# Reshaping a helical minibinder against an EfeO-type cupredoxin-like protein

The starting design is a 65-residue minibinder that rests two helices against an EfeO-type cupredoxin-like domain-containing protein from Chloroflexota.

Target: MRKILLLSALAMMLAACGGNAEAGATAITVKVSEFAFDPNPITVSSGAPVELTLVNEGAVEHDFVVEVIPVEDVTTEGGMGEHEMSGGHEEPDLHISTAAGGTSVLRFTPTEPGTYQIICSVPGHKEAGMIGELIVK

Starting binder: DEIEELEEEYSEQFIALARFLVEVREEIQRKGSTKEGEELEERLKEILITLEMMIQFLKELRKQQ

Backbone model:
Amino acid sequence: MRKILLLSALAMMLAACGGNAEAGATAITVKVSEFAFDPNPITVSSGAPVELTLVNEGAVEHDFVVEVIPVEDVTTEGGMGEHEMSGGHEEPDLHISTAAGGTSVLRFTPTEPGTYQIICSVPGHKEAGMIGELIVK
Amino acid sequence: DEIEELEEEYSEQFIALARFLVEVREEIQRKGSTKEGEELEERLKEILITLEMMIQFLKELRKQQ
């Protein structure tokens, strides 16, 4: 039994070393509240996949919107609200929402360096100063 | 209808107070923080949260009509 446990521990170490198939991906947690993004600014690398987890610590709905940004491979998950069911034509290039206390995941690969504005598009929240920057190097 | 009119009024008040919150924060940035300024900022945020909840409640009432 002790010899089996040692072999199992070694196997877990090897799996950890070899399981990193997404090397170069950036994982970022963005917290939203009334009326801010944290962190701000957010810095990512051009050509590297981004996994952005949006965590709403506020009392009301918030979203993460970048109207125009060159990106590829955009996917969304989570956000049990109706927002992800909108079949929008004219959609922002990046958009994901969360209900109060919720969590959502946005994945994308930015393709051009630049500074891109982040807003919350819930009515009135941009006017309350809920604006951020996404810096793509 | 009266619910729709009230929703519109609260939405307009939300925008006006949101702009005032930004002005208060800019004044704090320029002149430095004071107890009165920070308290005003906090209270404006509380009012805005309350208005949004009232707006959402009115939207829910309209769905039930």
């Amino acid at each position: 039994m002790r010899k089996i446990l040692l072999l199992s521990a070694l196997a877990m170490m090897l799996a950890a070393c070899g399981g990193n198939a997404e090397a170069g991906a950036t994982a970022i947690t963005v917290k939203v509240s009334e009326f801010a993004f944290d962190p701000n600014p957010i810095t990512v690398s051009s050509g590297a996949p981004v996994e952005l987890t949006l965590v709403n610590e506020g009392a009301v709905e918030h979203d993460f919107v970048v109207e125009v940004i060159p990106v590829e491979d955009v996917t969304t998950e989570g956000g049990m609200g109706e927002h992800e069911m909108s079949g929008g034509h004219e959609e922002p290039d990046l958009h994901i929402s969360t209900a109060a206390g919720g969590t959502s995941v946005l994945r994308f690969t930015p393709t051009e360096p630049g500074t891109y504005q982040i807003i919350c598009s819930v009515p009135g929240h941009k006017e309350a100063g809920m604006i951020g920057e996404l810096i793509v190097k | 209808d009266e619910i729709e009119e009230l929703e519109e009024e609260y939405s307009e008040q939300f925008i006006a107070l949101a702009r005032f919150l930004v002005e208060v924060r800019e004044e704090i940035q320029r002149k430095g923080s004071t107890k009165e300024g920070e308290e005003l900022e906090e209270r404006l945020k509380e009012i805005l949260i309350t208005l949004e909840m009232m707006i959402q409640f009115l939207k829910e009432l309209r769905k039930q009509q």

On helix 1, binder F14, I15, A18, V22 and R25 meet target F35 and the stretch from G124 to A128. On helix 2, binder L48, I49, E52 and M53 meet target E34, F35, A59, V60 and H125.

Every structure and binding outcome here is a computer prediction, with nothing measured in the lab. Each round makes replacements in the incumbent, the best design so far.

## Round 1: I15M, I49V, M53L

Problem: Binder I15 touches target E127, I49 touches target E34, and M53 touches target A59 and V60. Does predicted binding get worse or better with I15M, I49V and M53L?

Solution: Much better, and this variant becomes the incumbent. M15 and V49 keep their partners, while L53 retains only target V60. A better nonpolar fit is plausible, but no single replacement can be credited.

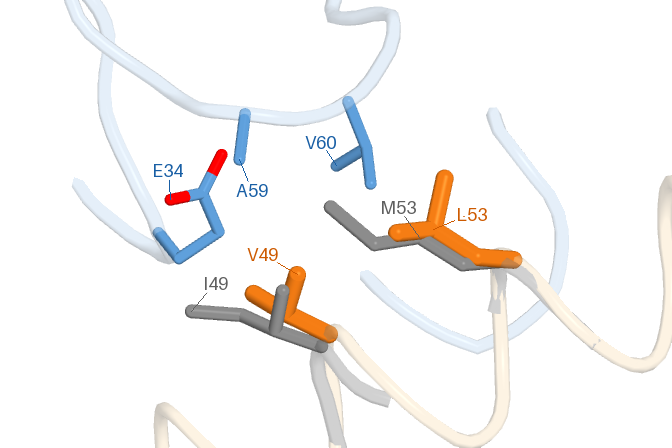
I49V and M53L near target E34, A59 and V60, with old side chains gray, new ones orange and target residues blue. Here and below, any dashes link polar atoms that lie close in one sampled model; a bond that most other predictions lack is treated as absent in the text.

## Round 2: F14Y, M15F, L48V

Problem: Binder F14 touches target F35 and G124, M15 target E127, and L48 target F35. Assuming F14Y, M15F and L48V are introduced, is binding predicted to drop?

Solution: Yes, steeply. Y14 leaves target F35 and hydrogen-bonds to the target's P123 backbone, while F15 spreads across target P123, G124 and E127. V48 still reaches target F35, though thinner coverage of that ring may be costly.

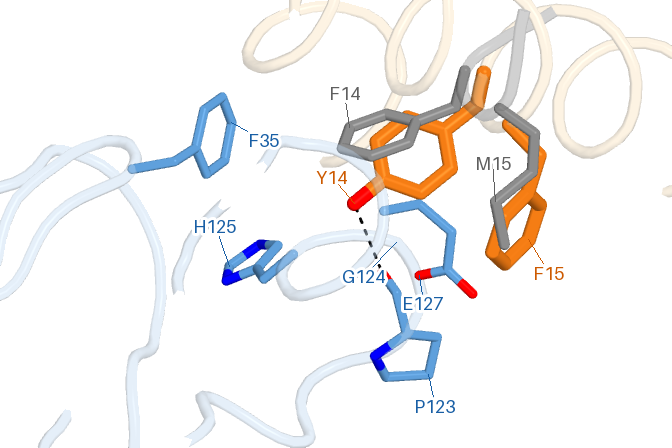
F14Y and M15F beside target F35, P123, G124, H125 and E127.

## Round 3: R25Q

Problem: Binder R25 hydrogen-bonds to the backbone of target A128. Does R25Q undermine the incumbent's predicted binding?

Solution: Yes, severely, and the binder can no longer be placed reliably. Glutamine is shorter and uncharged, so arginine's reach and charge probably matter here.

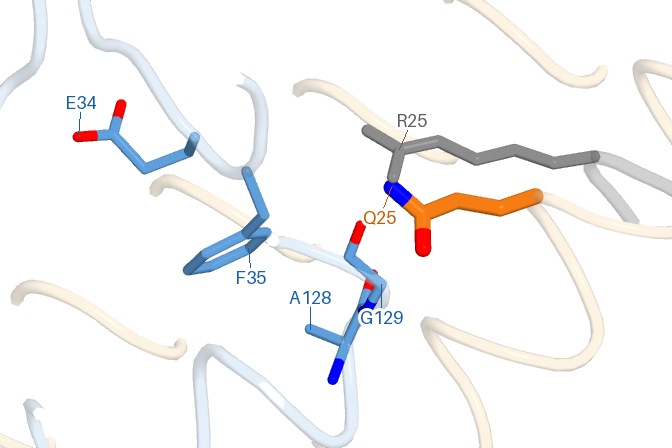
R25Q, overlaid on the earlier pose, near target F35, A128 and G129.

## Round 4: R25Y, E52R, L53Y

Problem: Binder R25 bonds to target A128, E52 bonds to target H125, and both E52 and L53 touch target V60. Is a variant with R25Y, E52R and L53Y expected to bind less well?

Solution: Yes, far less well, with no dependable pose. Losing R25 could suffice, though the charge reversal and added bulk on helix 2 may contribute.

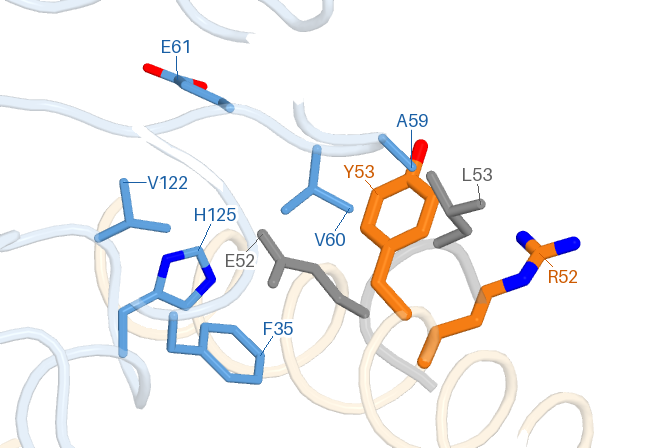
E52R and L53Y near target A59, V60 and H125.

## Round 5: V22G

Problem: Binder V22 rests against target A128. Is modelled binding worse or better with V22G?

Solution: Better, making this the new incumbent. G22 only grazes target E127, A128 and G129. Binder A18 shifts from target E127 to G124, R19 picks up target E127, K45 gains target E34, and F14 leaves target F35. Glycine usually destabilizes helices, but removing the side chain may let this one settle more favorably.

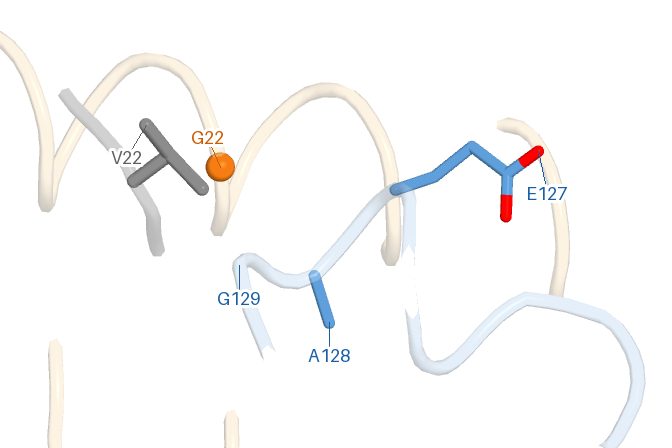
V22G opposite target E127, A128 and G129.

## Round 6: K45F

Problem: Binder K45 lies against target E34 and F35. If K45F is introduced, is binding predicted to fall?

Solution: Yes. F45 keeps target F35 but loses E34. Lysine probably suits both neighbors, offering a carbon chain to the ring and a positive charge near the acid.

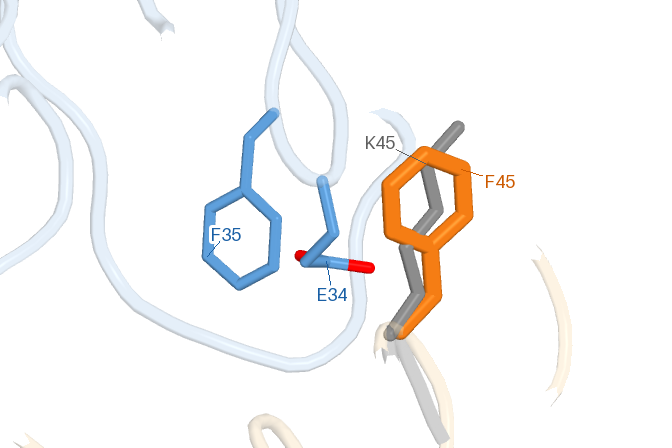
K45F beside target E34 and F35.

## Round 7: R19Q, R25E, L53I

Problem: Binder R19 touches target E127, R25 now bonds to the target backbone at F35 and A128, and L53 touches target V60. Do R19Q, R25E and L53I erode the computed binding?

Solution: Yes, heavily, and the pose becomes uncertain. R25E is the leading suspect, since glutamate cannot donate hydrogen bonds to backbone carbonyls.

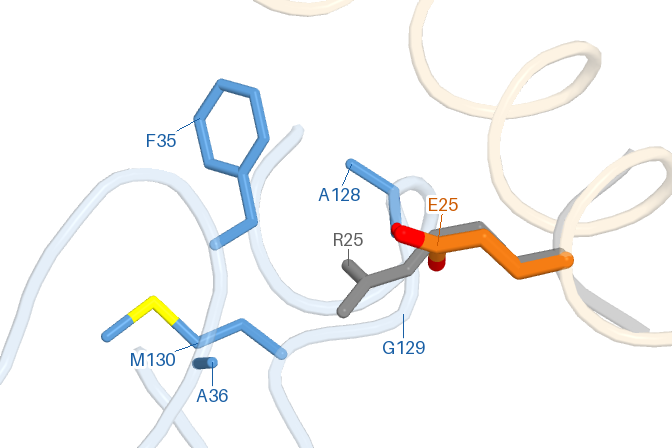
R25E, superimposed on the earlier pose, near target F35, A36 and A128.

## Round 8: A18N, R25W, E52F

Problem: Binder A18 touches target G124, R25 bonds to target F35 and A128, and E52 engages target V60 and H125. With A18N, R25W and E52F, is weaker binding expected?

Solution: Yes, much weaker, and no trustworthy arrangement emerges. Bulky rings displace charged hydrogen-bonding residues on both helices, a likely cause, although the individual effects cannot be separated.

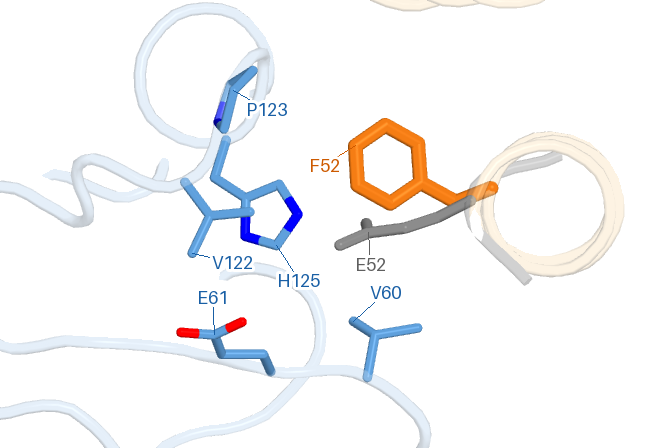
E52F, laid onto the earlier pose, near target V60, V122 and H125.

## Round 9: R19Y, K45Y, E52R

Problem: Binder R19 meets target E127, K45 target E34 and F35, and E52 target V60 and H125. Which way do R19Y, K45Y and E52R move predicted binding?

Solution: Sharply down, leaving the binder's placement unclear even with R25 intact. Positive charges vanish beside target acids, and arginine probably cannot replace glutamate as a partner for target H125.

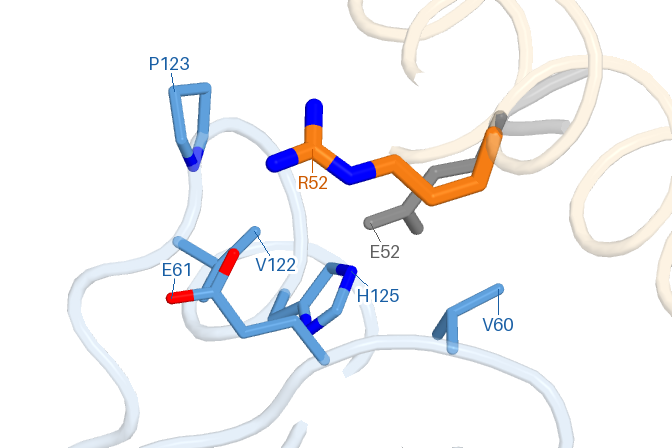
E52R near target V60, E61 and H125.

## Round 10: E52L

Problem: Binder E52 touches target V60 and H125, hydrogen-bonding to the latter. Suppose E52L is made alone: is binding predicted to drop?

Solution: Yes, a long way. L52 contacts target F35 and V60 but cannot form that bond. Binder F14, K45 and L53 also lose target H125, E34 and V60, respectively. The glutamate appears to hold the wider interface in register.

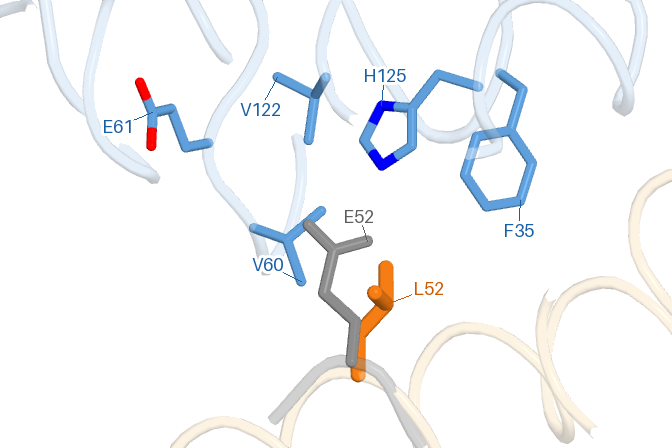
E52L among target F35, V60 and H125.

## Round 11: M15I, E42K, V49I

Problem: Binder M15 touches target G124 and E127, V49 touches target E34, and E42 has no lasting partner. Do M15I, E42K and V49I undermine the modelled binding?

Solution: No, the variant keeps pace, and the incumbent stays. I15 moves to target P123, I49 keeps target E34, K42 remains unengaged, and E52 loses its packing against target H125. These nonpolar exchanges seem tolerated.

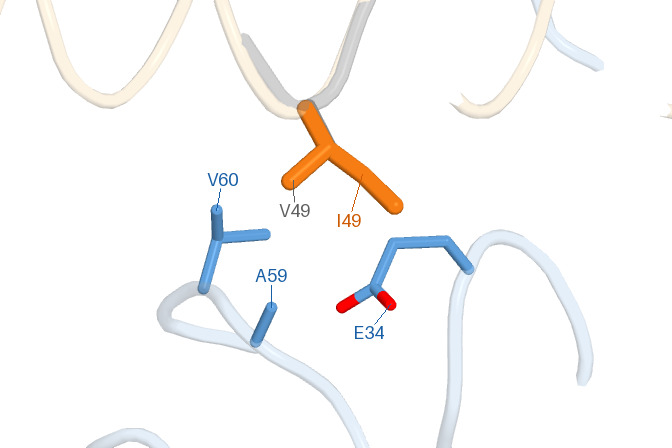
V49I near target E34, A59 and V60.

## Round 12: M15D, G22H, V49I

Problem: Binder M15 covers target G124 and E127, G22 skims target E127 to G129, and V49 meets target E34. Is a variant with M15D, G22H and V49I predicted to bind less well?

Solution: Yes, less well. D15 scarcely reaches target G124, H22 bonds to the target's E127 backbone and presses on A128 and G129, and I49 adds target A59. Since V49I appears in the level round 11, the likelier causes are an acid near target E127 or renewed bulk at position 22.

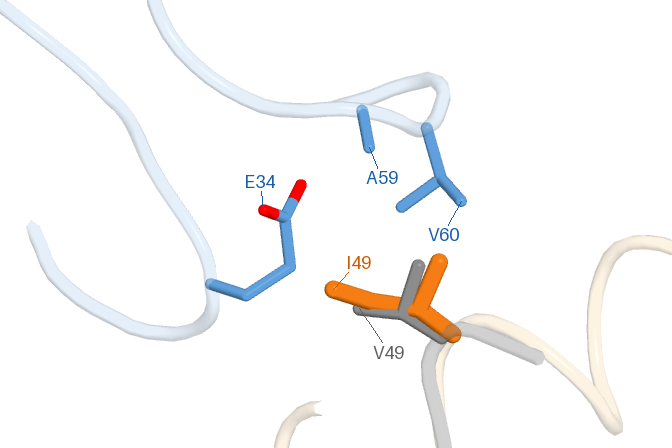
V49I alongside target E34, A59 and V60.

## Round 13: A18S

Problem: Binder A18 sits against target G124. Does A18S make computed binding worse or better?

Solution: Most likely neither, so A18 stays. S18 adds a hydrogen bond to the target's G124 backbone, while binder F14 loses target G124 and H125. The gain and loss may cancel.

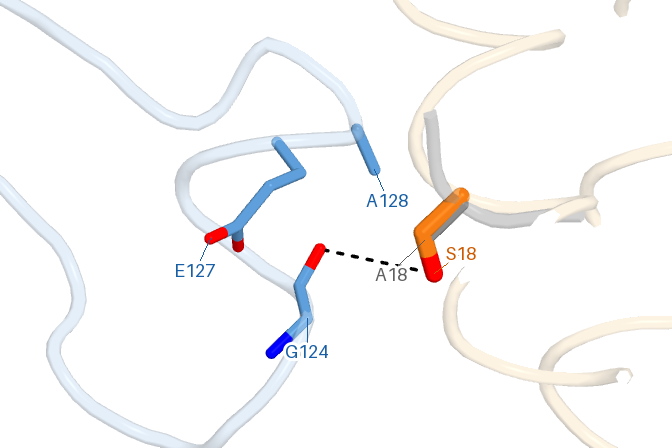
A18S near target G124, E127 and A128.

## Round 14: A18F, L21Y, L48I

Problem: Binder A18 touches target G124, while L21 and L48 flank target F35. Given A18F, L21Y and L48I, is binding predicted to decline?

Solution: Yes, greatly. F18 contacts target F35, G124 and H125, and Y21 contacts target F35 and A128, but I48 hardly reaches F35. Binder F14 loses its partners, and K45 loses target F35. The new rings probably crowd out the existing packing.

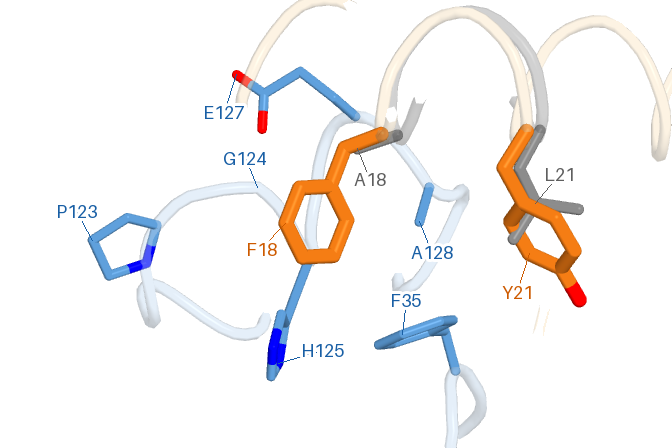
A18F and L21Y near target F35, G124, H125 and A128.

## Round 15: R19G

Problem: Binder R19 leans on target E127. Does R19G weaken the incumbent's predicted hold?

Solution: No, it stays about even, and R19 is retained. G19 just brushes target E127, and binder E52 loses its packing against target H125. Despite the complementary charges, this arginine seems to contribute little.

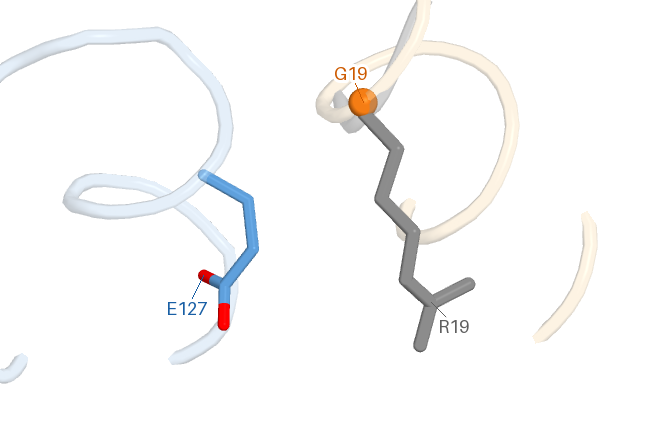
R19G opposite target E127.

## Round 16: M15T, R25E, V49N

Problem: Binder M15 touches target G124 and E127, R25 bonds to target F35 and A128, and V49 touches target E34. Do M15T, R25E and V49N give a variant expected to bind less well?

Solution: Yes, far less well, without a credible pose. This fits every other loss of R25, though the more polar residues at 15 and 49 may share responsibility.

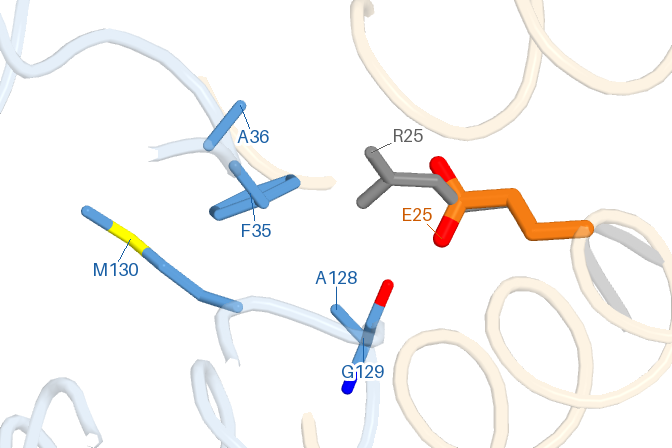
R25E, placed on the earlier pose, near target F35, A128 and M130.

## Round 17: F14L

Problem: Binder F14 lies against target G124 and H125. Is predicted binding worse or better with F14L?

Solution: Probably neither, and the incumbent stands. L14 makes only glancing contact with target P123 and G124, suggesting that the ring is dispensable.

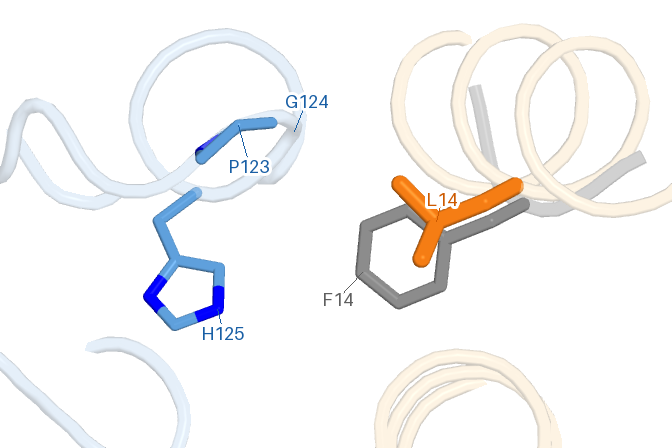
F14L near target P123, G124 and H125.

## Round 18: F14Y

Problem: Binder F14 again starts against target G124 and H125. Assuming F14Y alone, is binding predicted to drop?

Solution: No, it stays level, so F14 remains. Y14 keeps target G124 and hydrogen-bonds to target H125. This points toward M15F or L48V in round 2, although that round precedes V22G.

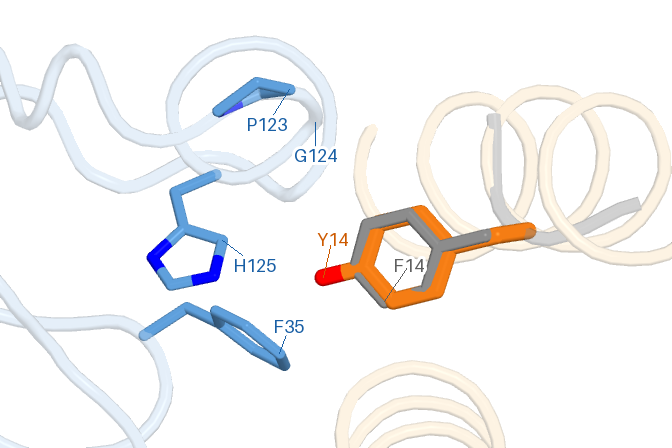
F14Y near target F35, P123, G124 and H125.

## The resulting design

The best design comes from round 5 and carries I15M, V22G, I49V and M53L. It is predicted to bind far better than the start, with a confidently modelled interface.

Final binder: DEIEELEEEYSEQFMALARFLGEVREEIQRKGSTKEGEELEERLKEILVTLELMIQFLKELRKQQ

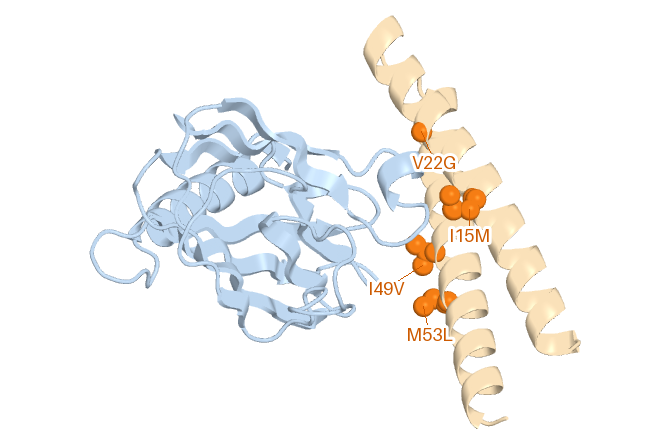
The whole final complex, with the target pale blue, the binder pale orange and side chains that differ from the start as orange spheres.

## What this target wants

The predictions favor arginine at binder position 25, bonding to the target backbone at F35 and A128, and glutamate at 52, bonding to target H125. Replacing either alone causes a large predicted loss. Lysine is preferred to phenylalanine at 45, beside target E34 and F35.

Helix 1 appears to need small residues where it passes target G124 to G129: glycine at 22, and alanine or serine at 18. Moderate nonpolar side chains accompany the best results elsewhere, with leucines 21 and 48 on target F35, methionine 15 by target E127, valine 49 by target E34 and leucine 53 on target V60. Evidence for these comes only from combined replacements.

Binder positions 14 and 19 look forgiving, and new hydrogen bonds from 14 or 18 bring no predicted gain. The predictions argue against giving up R25 or E52 and, more tentatively, against bulky rings at 18, 21 or 22 and an acid at 15.